# Side-chain replacements in a minibinder against an Alphaproteobacteria peptidase

Target, a peptidase from an Alphaproteobacteria bacterium: MTAGRALRIASHHLARIGEEARIALPRECCGLLLGRETIDGWQVTELVTSPNVAPADRHDRFEIDPQILIAVQKRLRREGGAMIGIYHSHPNGRATPSDTDLAQAWQIGKIWVIAALSADAPLSLGAFLRTDTAFAPVPVIAEGTG

Starting binder: SEERVRILIRLQKQLEAALGSDRGLREARAIADEIESRGAPSWSPAMRALYRTVKKFVPVFERLEAQQ

A model of the two together, with the target as the first chain:
């Protein structure tokens, strides 16, 4: 159960996801969320941008570059830390997981952040925990720069 | 079931370790073999996604080893 737990992420990281989503249009952007899991939820500490290696003419899907995943896991093994999830964007303006997202999400316990940006919708963000059967919504707490 | 989730989480952790390992190809193949031994009709959607992911990484590891 995710009751009471939230994803904490700095406002500048949210802004960076939004900018990456805008630049990638009409394609999806994507990348990794590094951070830590705590009693209160999840704290993002770093974003790692990935090229979207899905076919260039597909605007309804993303694929994280496998070499980015390998490099990050090698770094985490060496230096500590955790990959707590991924982010990607939906050019169709919907900040909820698609059927394709559900079909490709293999990691139980990871957070998915979805940035929805299209000509017809203002930027919106959703966060979701991958459970064994579904994506469960998770509140997002944007933390200021101070 | 609880047992199915426990097995899936173990295999997830094994793939994560393989991605950071010098022996990633051998480890990725072992994960694929274990999933295959359980038979596809028994796979949950998350297990199917894990299997597809492992199969994507096998050729990536093959290229990396060929470069060494």
């Amino acid at each position: 159960m995710t009751a009471g737990r939230a994803l904490r992420i700095a406002s500048h990281h949210l802004a960076r996801i939004g900018e990456e989503a805008r630049i990638a249009l009409p394609r999806e952007c994507c990348g990794l969320l590094l951070g830590r899991e705590t009693i209160d939820g999840w704290q993002v500490t770093e974003l790692v941008t990935s090229p979207n290696v899905a076919p260039a003419d597909r605007h309804d899907r993303f694929e994280i570059d496998p070499q980015i995943l390998i490099a990050v896991q090698k770094r985490l093994r060496r230096e500590g830390g955790a990959m707590i999830g991924i982010y990607h964007s939906h050019p169709n303006g919907r900040a909820t997981p698609s059927d394709t997202d559900l079909a490709q999400a293999w990691q139980i316990g990871k957070i998915w952040v979805i940035a929805a940006l299209s000509a017809d919708a203002p930027l919106s963000l959703g966060a979701f925990l991958r459970t064994d059967t579904a994506f469960a919504p998770v509140p997002v707490i944007a933390e200021g720069t101070g | 079931s609880e047992e199915r989730v426990r097995i899936l989480i173990r295999l997830q952790k094994q793939l994560e370790a393989a991605l950071g390992s010098d022996r990633g190809l051998r480890e990725a193949r072992a994960i694929a073999d274990e999933i295959e031994s359980r038979g596809a009709p028994s796979w949950s959607p998350a297990m199917r996604a894990l299997y597809r992911t492992v199969k994507k990484f096998v050729p990536v590891f093959e290229r990396l080893e060929a470069q060494q």

Binder helices 1 and 3 meet around target Trp106 and its loop neighbors Gln107 and Ile108. They also reach a target helix bearing Pro66, Leu69, Ile70, Gln73 and Arg77. All complexes here are models, and all binding outcomes are computed from them, not measured. Each candidate carries replacements in the best binder so far, the incumbent, and is compared with it.

## 1. Leu19→Val + Leu50→Met

Predicted binding is weaker, and the starting design remains the incumbent. In helix 1, Val19 keeps leucine's contact with target Gln73 and adds Leu69, Ile70 and Arg77. In helix 3, Met50 still meets target Trp106, but binder Phe57 loses Ile70. The contacts do not clearly explain the decline.

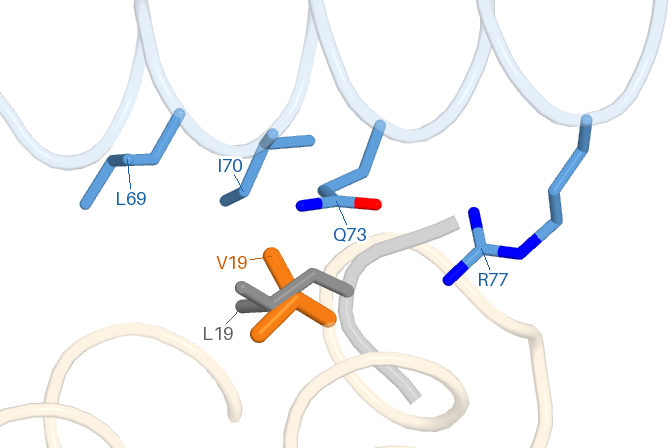
Leu19→Val near Leu69, Ile70, Gln73 and Arg77, with the old side chain gray, the new one orange and target residues blue. These views use one predicted model apiece and draw its polar contacts as dashes; the description keeps to bonds found in a majority of the models.

## 2. Ser21→Met + Leu50→His + Phe61→Trp

This candidate is far inferior by the score and has no reliable pose. Loop residue Ser21 only grazes target Arg77, whereas Leu50 and Phe61 cover target Trp106 and Ile70. Added polarity at 50 or bulk at 61 may disturb that packing.

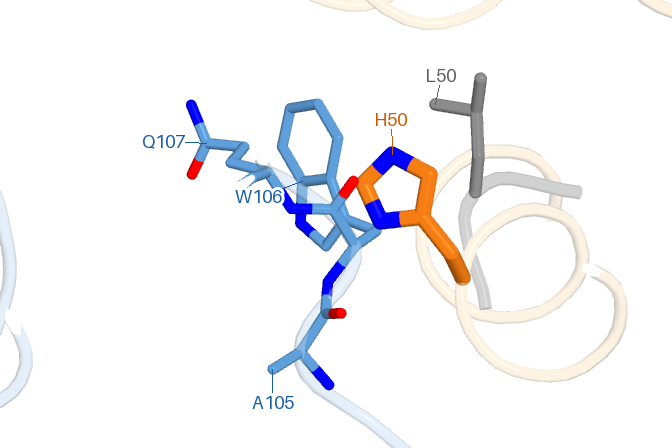
Leu50→His, overlaid on the earlier pose, near target Ala105, Trp106 and Gln107.

## 3. Ile9→Leu

The modelled interaction is essentially unchanged, so the incumbent stays. Ile9, in helix 1, has no consistent target contact. Leucine reaches target Ile108, apparently to little effect.

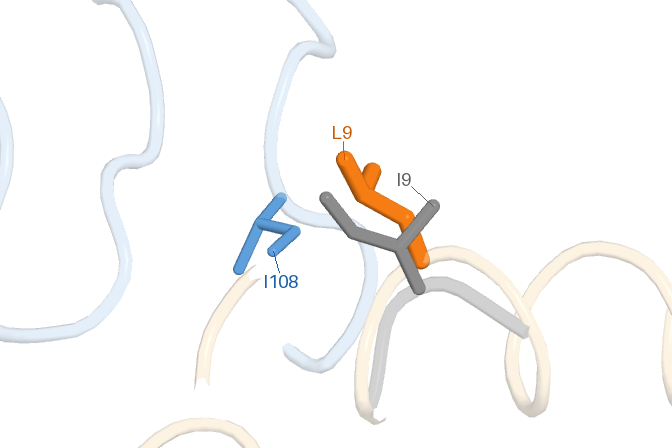
Ile9→Leu beside target Ile108.

## 4. Glu16→Leu

The replacement is computed to be neutral and is not kept. Glu16, in helix 1, hydrogen-bonds to target Gln107 and forms a salt bridge with Lys110. Leucine instead rests against Trp106 and Gln107, and its backbone bonds to Arg77. These contacts may offset the lost polar ones.

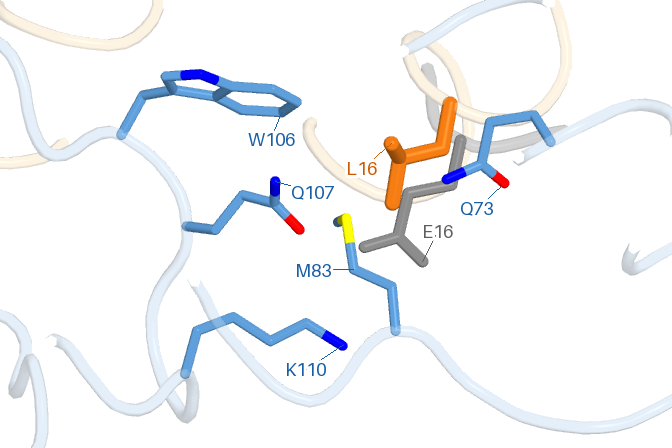
Glu16→Leu among target Gln73, Trp106, Gln107 and Lys110.

## 5. Gly20→Leu + Leu50→Ile + Phe57→Ile

The modelled interaction gets much weaker. Phe57, in helix 3, spans target Pro66, Leu69 and Ile70, while the smaller isoleucine reaches only Ile70. Ile50 retains target Trp106. Leu20 adds packing against target Gln73 and Arg77, but binder Ala17 loses its backbone bond to Arg77. Poorer coverage of the hydrophobic patch is one plausible cause.

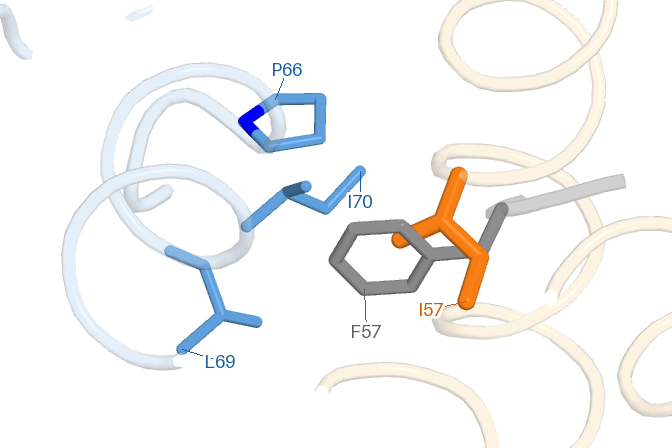
Phe57→Ile facing target Pro66, Leu69 and Ile70.

## 6. Ala46→Gln

Predicted binding is stronger, and this candidate becomes the incumbent. Ala46, in helix 3, only brushes target Trp106, Arg130 and Asp132. The longer, polar glutamine hydrogen-bonds to the Asp132 backbone, which probably helps. Binder Lys56 and Leu64 also gain packing against target Pro66 and Ile70, respectively.

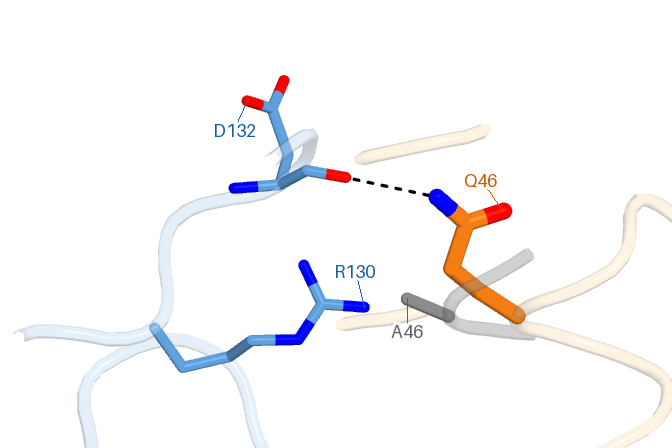
Ala46→Gln near target Arg130 and Asp132.

## 7. Leu8→His + Pro41→Gly + Pro45→Ile

The combination is superior by the score and is carried forward. In helix 1, His8 preserves leucine's packing against target Ile108 and adds a hydrogen bond to the Trp106 backbone. Loop position 41 stays out of contact, while Ile45 in helix 3 grazes target Leu102 and Ala103. The new bond is an attractive explanation, although removing the prolines may also matter.

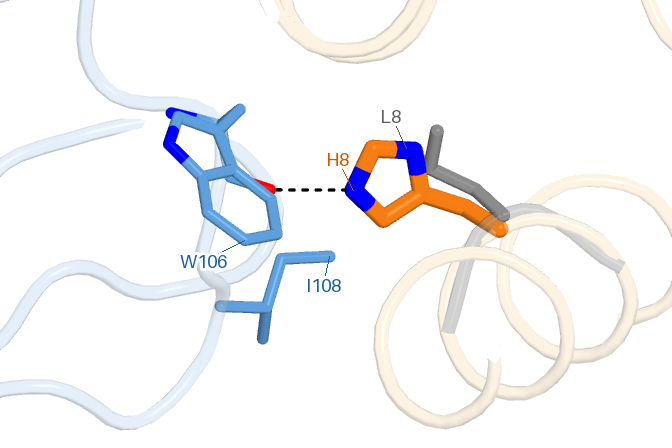
Leu8→His beside target Trp106 and Ile108.

## 8. Ile9→Thr + Gly20→Ala + Phe61→Thr

This set is computed to be strongly unfavorable. Thr9 loses a faint contact with target Ile108, and Thr61 hardly reaches Ile70, which phenylalanine covers. Like Leu20 earlier, Ala20 engages target Gln73 and Arg77 while binder Ala17 loses its bond to Arg77. Lost hydrophobic surface or crowding at the end of helix 1 could be responsible.

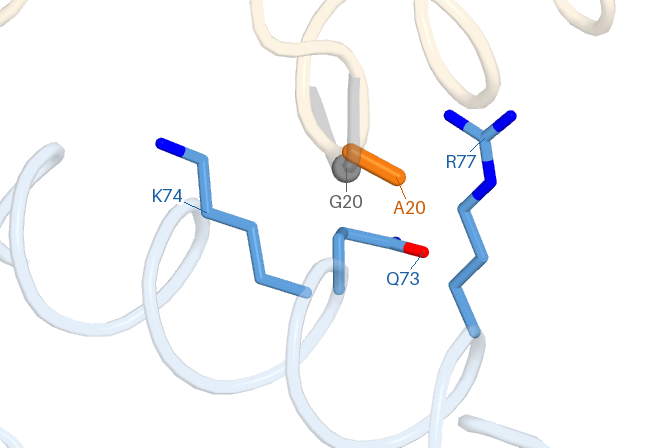
Gly20→Ala near target Gln73, Lys74 and Arg77.

## 9. Gln12→Val

The modelled interaction gets weaker. Gln12, in helix 1, lies against target Trp106 and Gln107 and hydrogen-bonds to the Ile108 backbone. Short, nonpolar valine retains only Trp106. Binder His8 and Glu16 also lose their hydrogen bonds to this loop, suggesting that Gln12 supports a wider polar network.

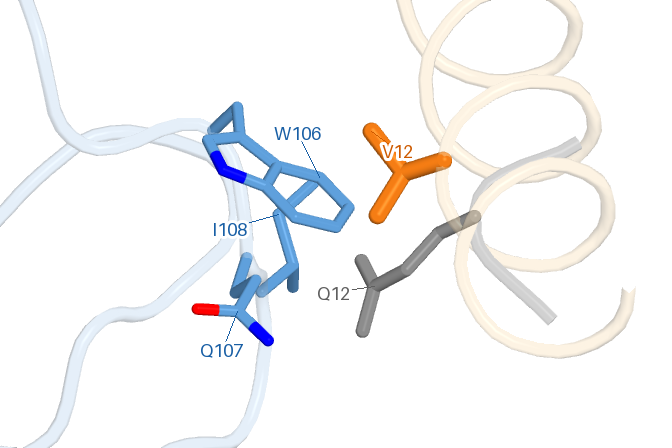
Gln12→Val against target Trp106, Gln107 and Ile108.

## 10. Leu19→Phe + Arg52→Phe

The pair is inferior by the score. Phe19 extends beyond target Gln73 to Leu69 and Trp106, but Phe52 in helix 3 cannot reproduce arginine's hydrogen bond to the target Ala103 backbone. Binder Lys56 and Phe61 also lose packing. These losses may outweigh the added aromatic contact.

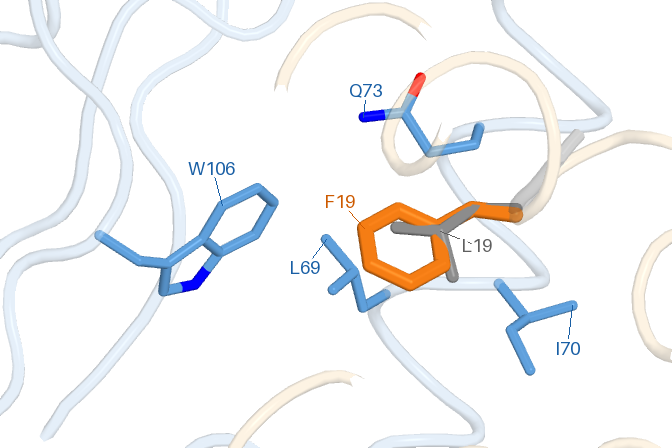
Leu19→Phe among target Leu69, Ile70, Gln73 and Trp106.

## 11. Leu15→Lys + Gln46→Tyr + Val60→Ala

Predicted binding is much weaker, and the pose is uncertain. Lysine puts a charge where Leu15 in helix 1 meets target Trp106. Tyrosine replaces the glutamine bonded to target Asp132, and alanine trims the side chain covering target Pro66. Any of these could contribute.

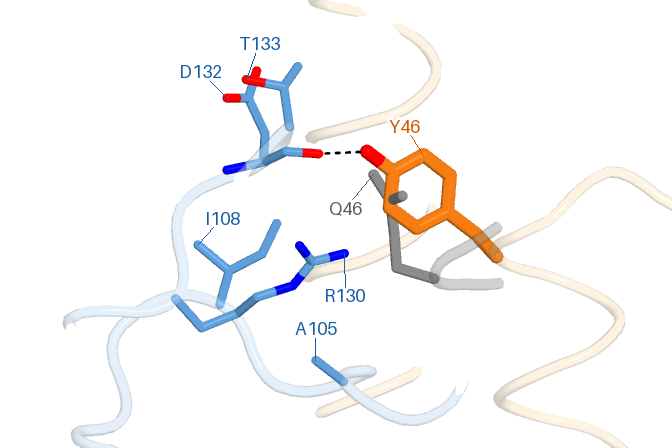
Gln46→Tyr near target Ile108, Arg130 and Asp132.

## 12. Leu15→Met + Leu64→Met

The score is about level, and the incumbent stands. Met15 retains target Trp106, and Met64 in helix 3 retains Ile70. Flexible hydrophobic side chains seem to be adequate substitutes for both leucines.

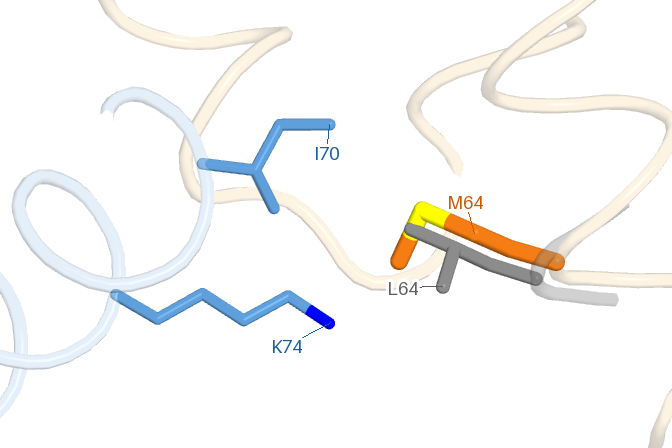
Leu64→Met near target Ile70 and Lys74.

## 13. Leu15→Ile + Leu19→Lys + Arg63→Glu

These replacements are computed to be highly unfavorable, leaving no dependable pose. In the incumbent, Leu15 meets target Trp106, Leu19 meets Gln73, and binder Arg63 only skims target Gln67. Charge at 19 or altered branching at 15 may spoil the packing.

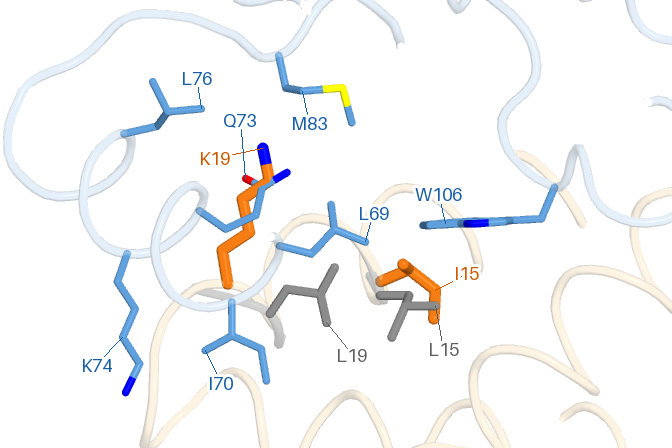
Leu19→Lys and Leu15→Ile, overlaid on the earlier pose, near target Leu69, Ile70, Gln73 and Trp106.

## 14. Gly20→Tyr + Ala49→Arg + Leu50→Phe

The modelled interaction weakens sharply. Tyr20 hydrogen-bonds to target Gln73, and Phe50 keeps Trp106. In helix 3, Arg49 trades alanine's contacts with target Gln104 and Trp106 for Ala103. Binder Val5 and His8 lose their contacts, suggesting that the added bulk displaces the binder.

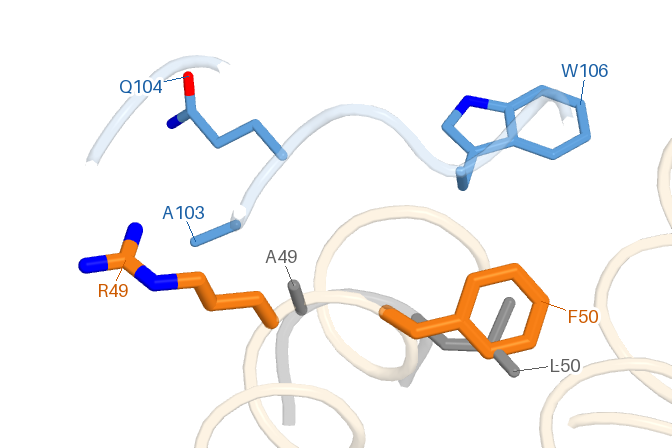
Ala49→Arg and Leu50→Phe near target Ala103, Gln104 and Trp106, with the old binder overlaid on the new pose.

## 15. Glu16→Leu + Ala17→Leu + Leu64→Phe

Predicted binding is weaker. Leu16 exchanges the hydrogen bond to target Gln107 for broader packing, and Leu17 keeps the backbone bond to Arg77. Phe64 still meets target Ile70, but binder Phe61 no longer does. Glu16→Leu alone was neutral in an earlier background, so the other replacements are the likelier causes.

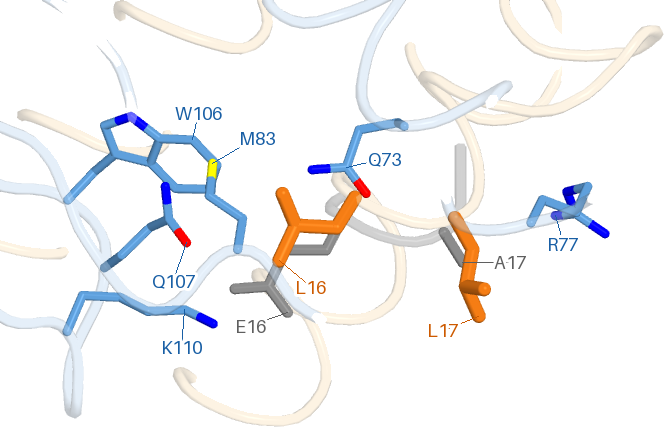
Glu16→Leu and Ala17→Leu near target Gln73, Arg77, Trp106 and Gln107.

## 16. Leu15→Phe + Gln46→Ala

The pair is computed to be favorable and becomes the incumbent. Phe15 replaces leucine's contact with target Trp106 with an aromatic one. Restoring Ala46 gives up the bond to target Asp132 but brings packing against Ile108, and binder Ile45 settles against target Leu102. Since glutamine outperformed alanine earlier, Phe15 may drive the gain, but it is not tested alone.

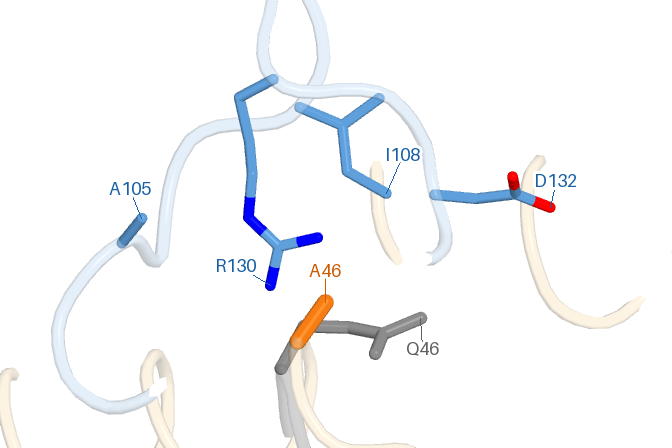
Gln46→Ala near target Ala105, Ile108, Arg130 and Asp132.

## 17. Gln12→Leu

This candidate is inferior by the score. Leucine keeps the packing against target Trp106 and Gln107 but, like valine, cannot hydrogen-bond to the Ile108 backbone. That shared loss suggests that the glutamine amide matters. Binder Glu16 regains a salt bridge with target Lys110 in both candidates without rescuing either.

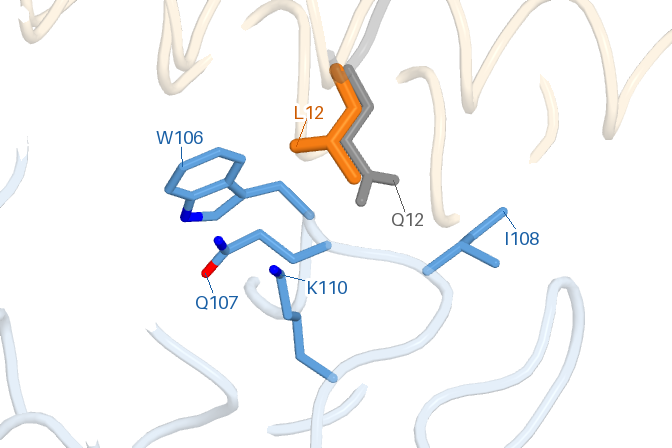
Gln12→Leu near target Trp106, Gln107, Ile108 and Lys110.

## 18. His8→Phe + Ala17→Glu + Ala49→Ser

Predicted binding is far weaker, and the incumbent is retained. Phe8 keeps target Ile108 but lacks histidine's bond to the Trp106 backbone. Glu17 preserves the backbone bond to target Arg77. Ser49 bonds to the target Ala103 and Gln104 backbones, yet binder Ile45 and Ala46 lose their packing. The new bonds apparently cannot offset the losses.

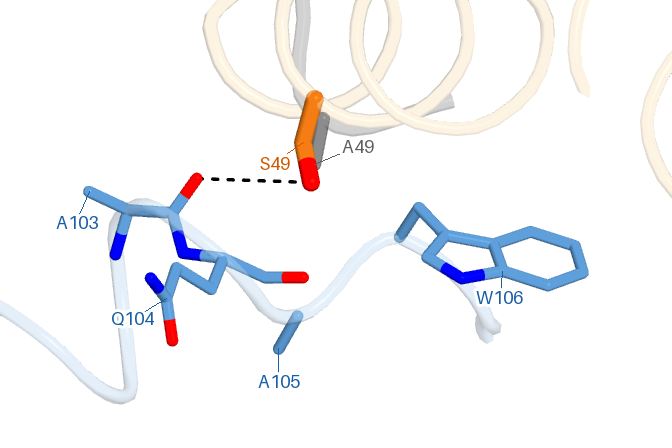
Ala49→Ser beside target Ala103, Gln104, Ala105 and Trp106.

## Final design and the requirements of the site

Candidate 16 is the best overall, with a confidently modelled interface and much stronger predicted binding than the start. It carries Leu8→His + Leu15→Phe + Pro41→Gly + Pro45→Ile.

Final binder: SEERVRIHIRLQKQFEAALGSDRGLREARAIADEIESRGAGSWSIAMRALYRTVKKFVPVFERLEAQQ

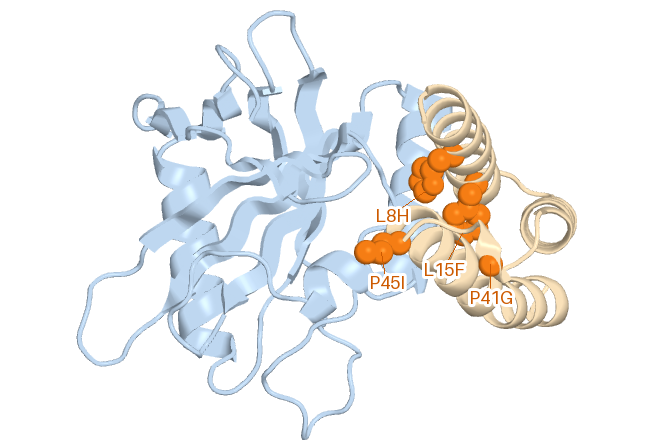
The final complex, with the target pale blue, the binder pale orange and side chains that differ from the start as orange spheres.

The predictions favor enclosing target Trp106 with binder Phe15, Leu50, Thr53 and a small Ala49, while polar side chains bond to the surrounding loop backbone. Gln12 has the clearest support, and His8 appears to complement it. Position 46 accommodates alanine or glutamine, and the Glu16 salt bridge seems dispensable.

On the target's hydrophobic patch at Pro66, Leu69 and Ile70, the predictions favor keeping binder Leu19, Phe57, Val60 and Phe61, with Gly20 beside target Arg77. They argue against aliphatic replacements at 12. More tentatively, because the evidence comes from combined replacements, they disfavor charge at 15 or 19, larger residues at 20 or 49, and loss of the aromatic rings at 57 or 61.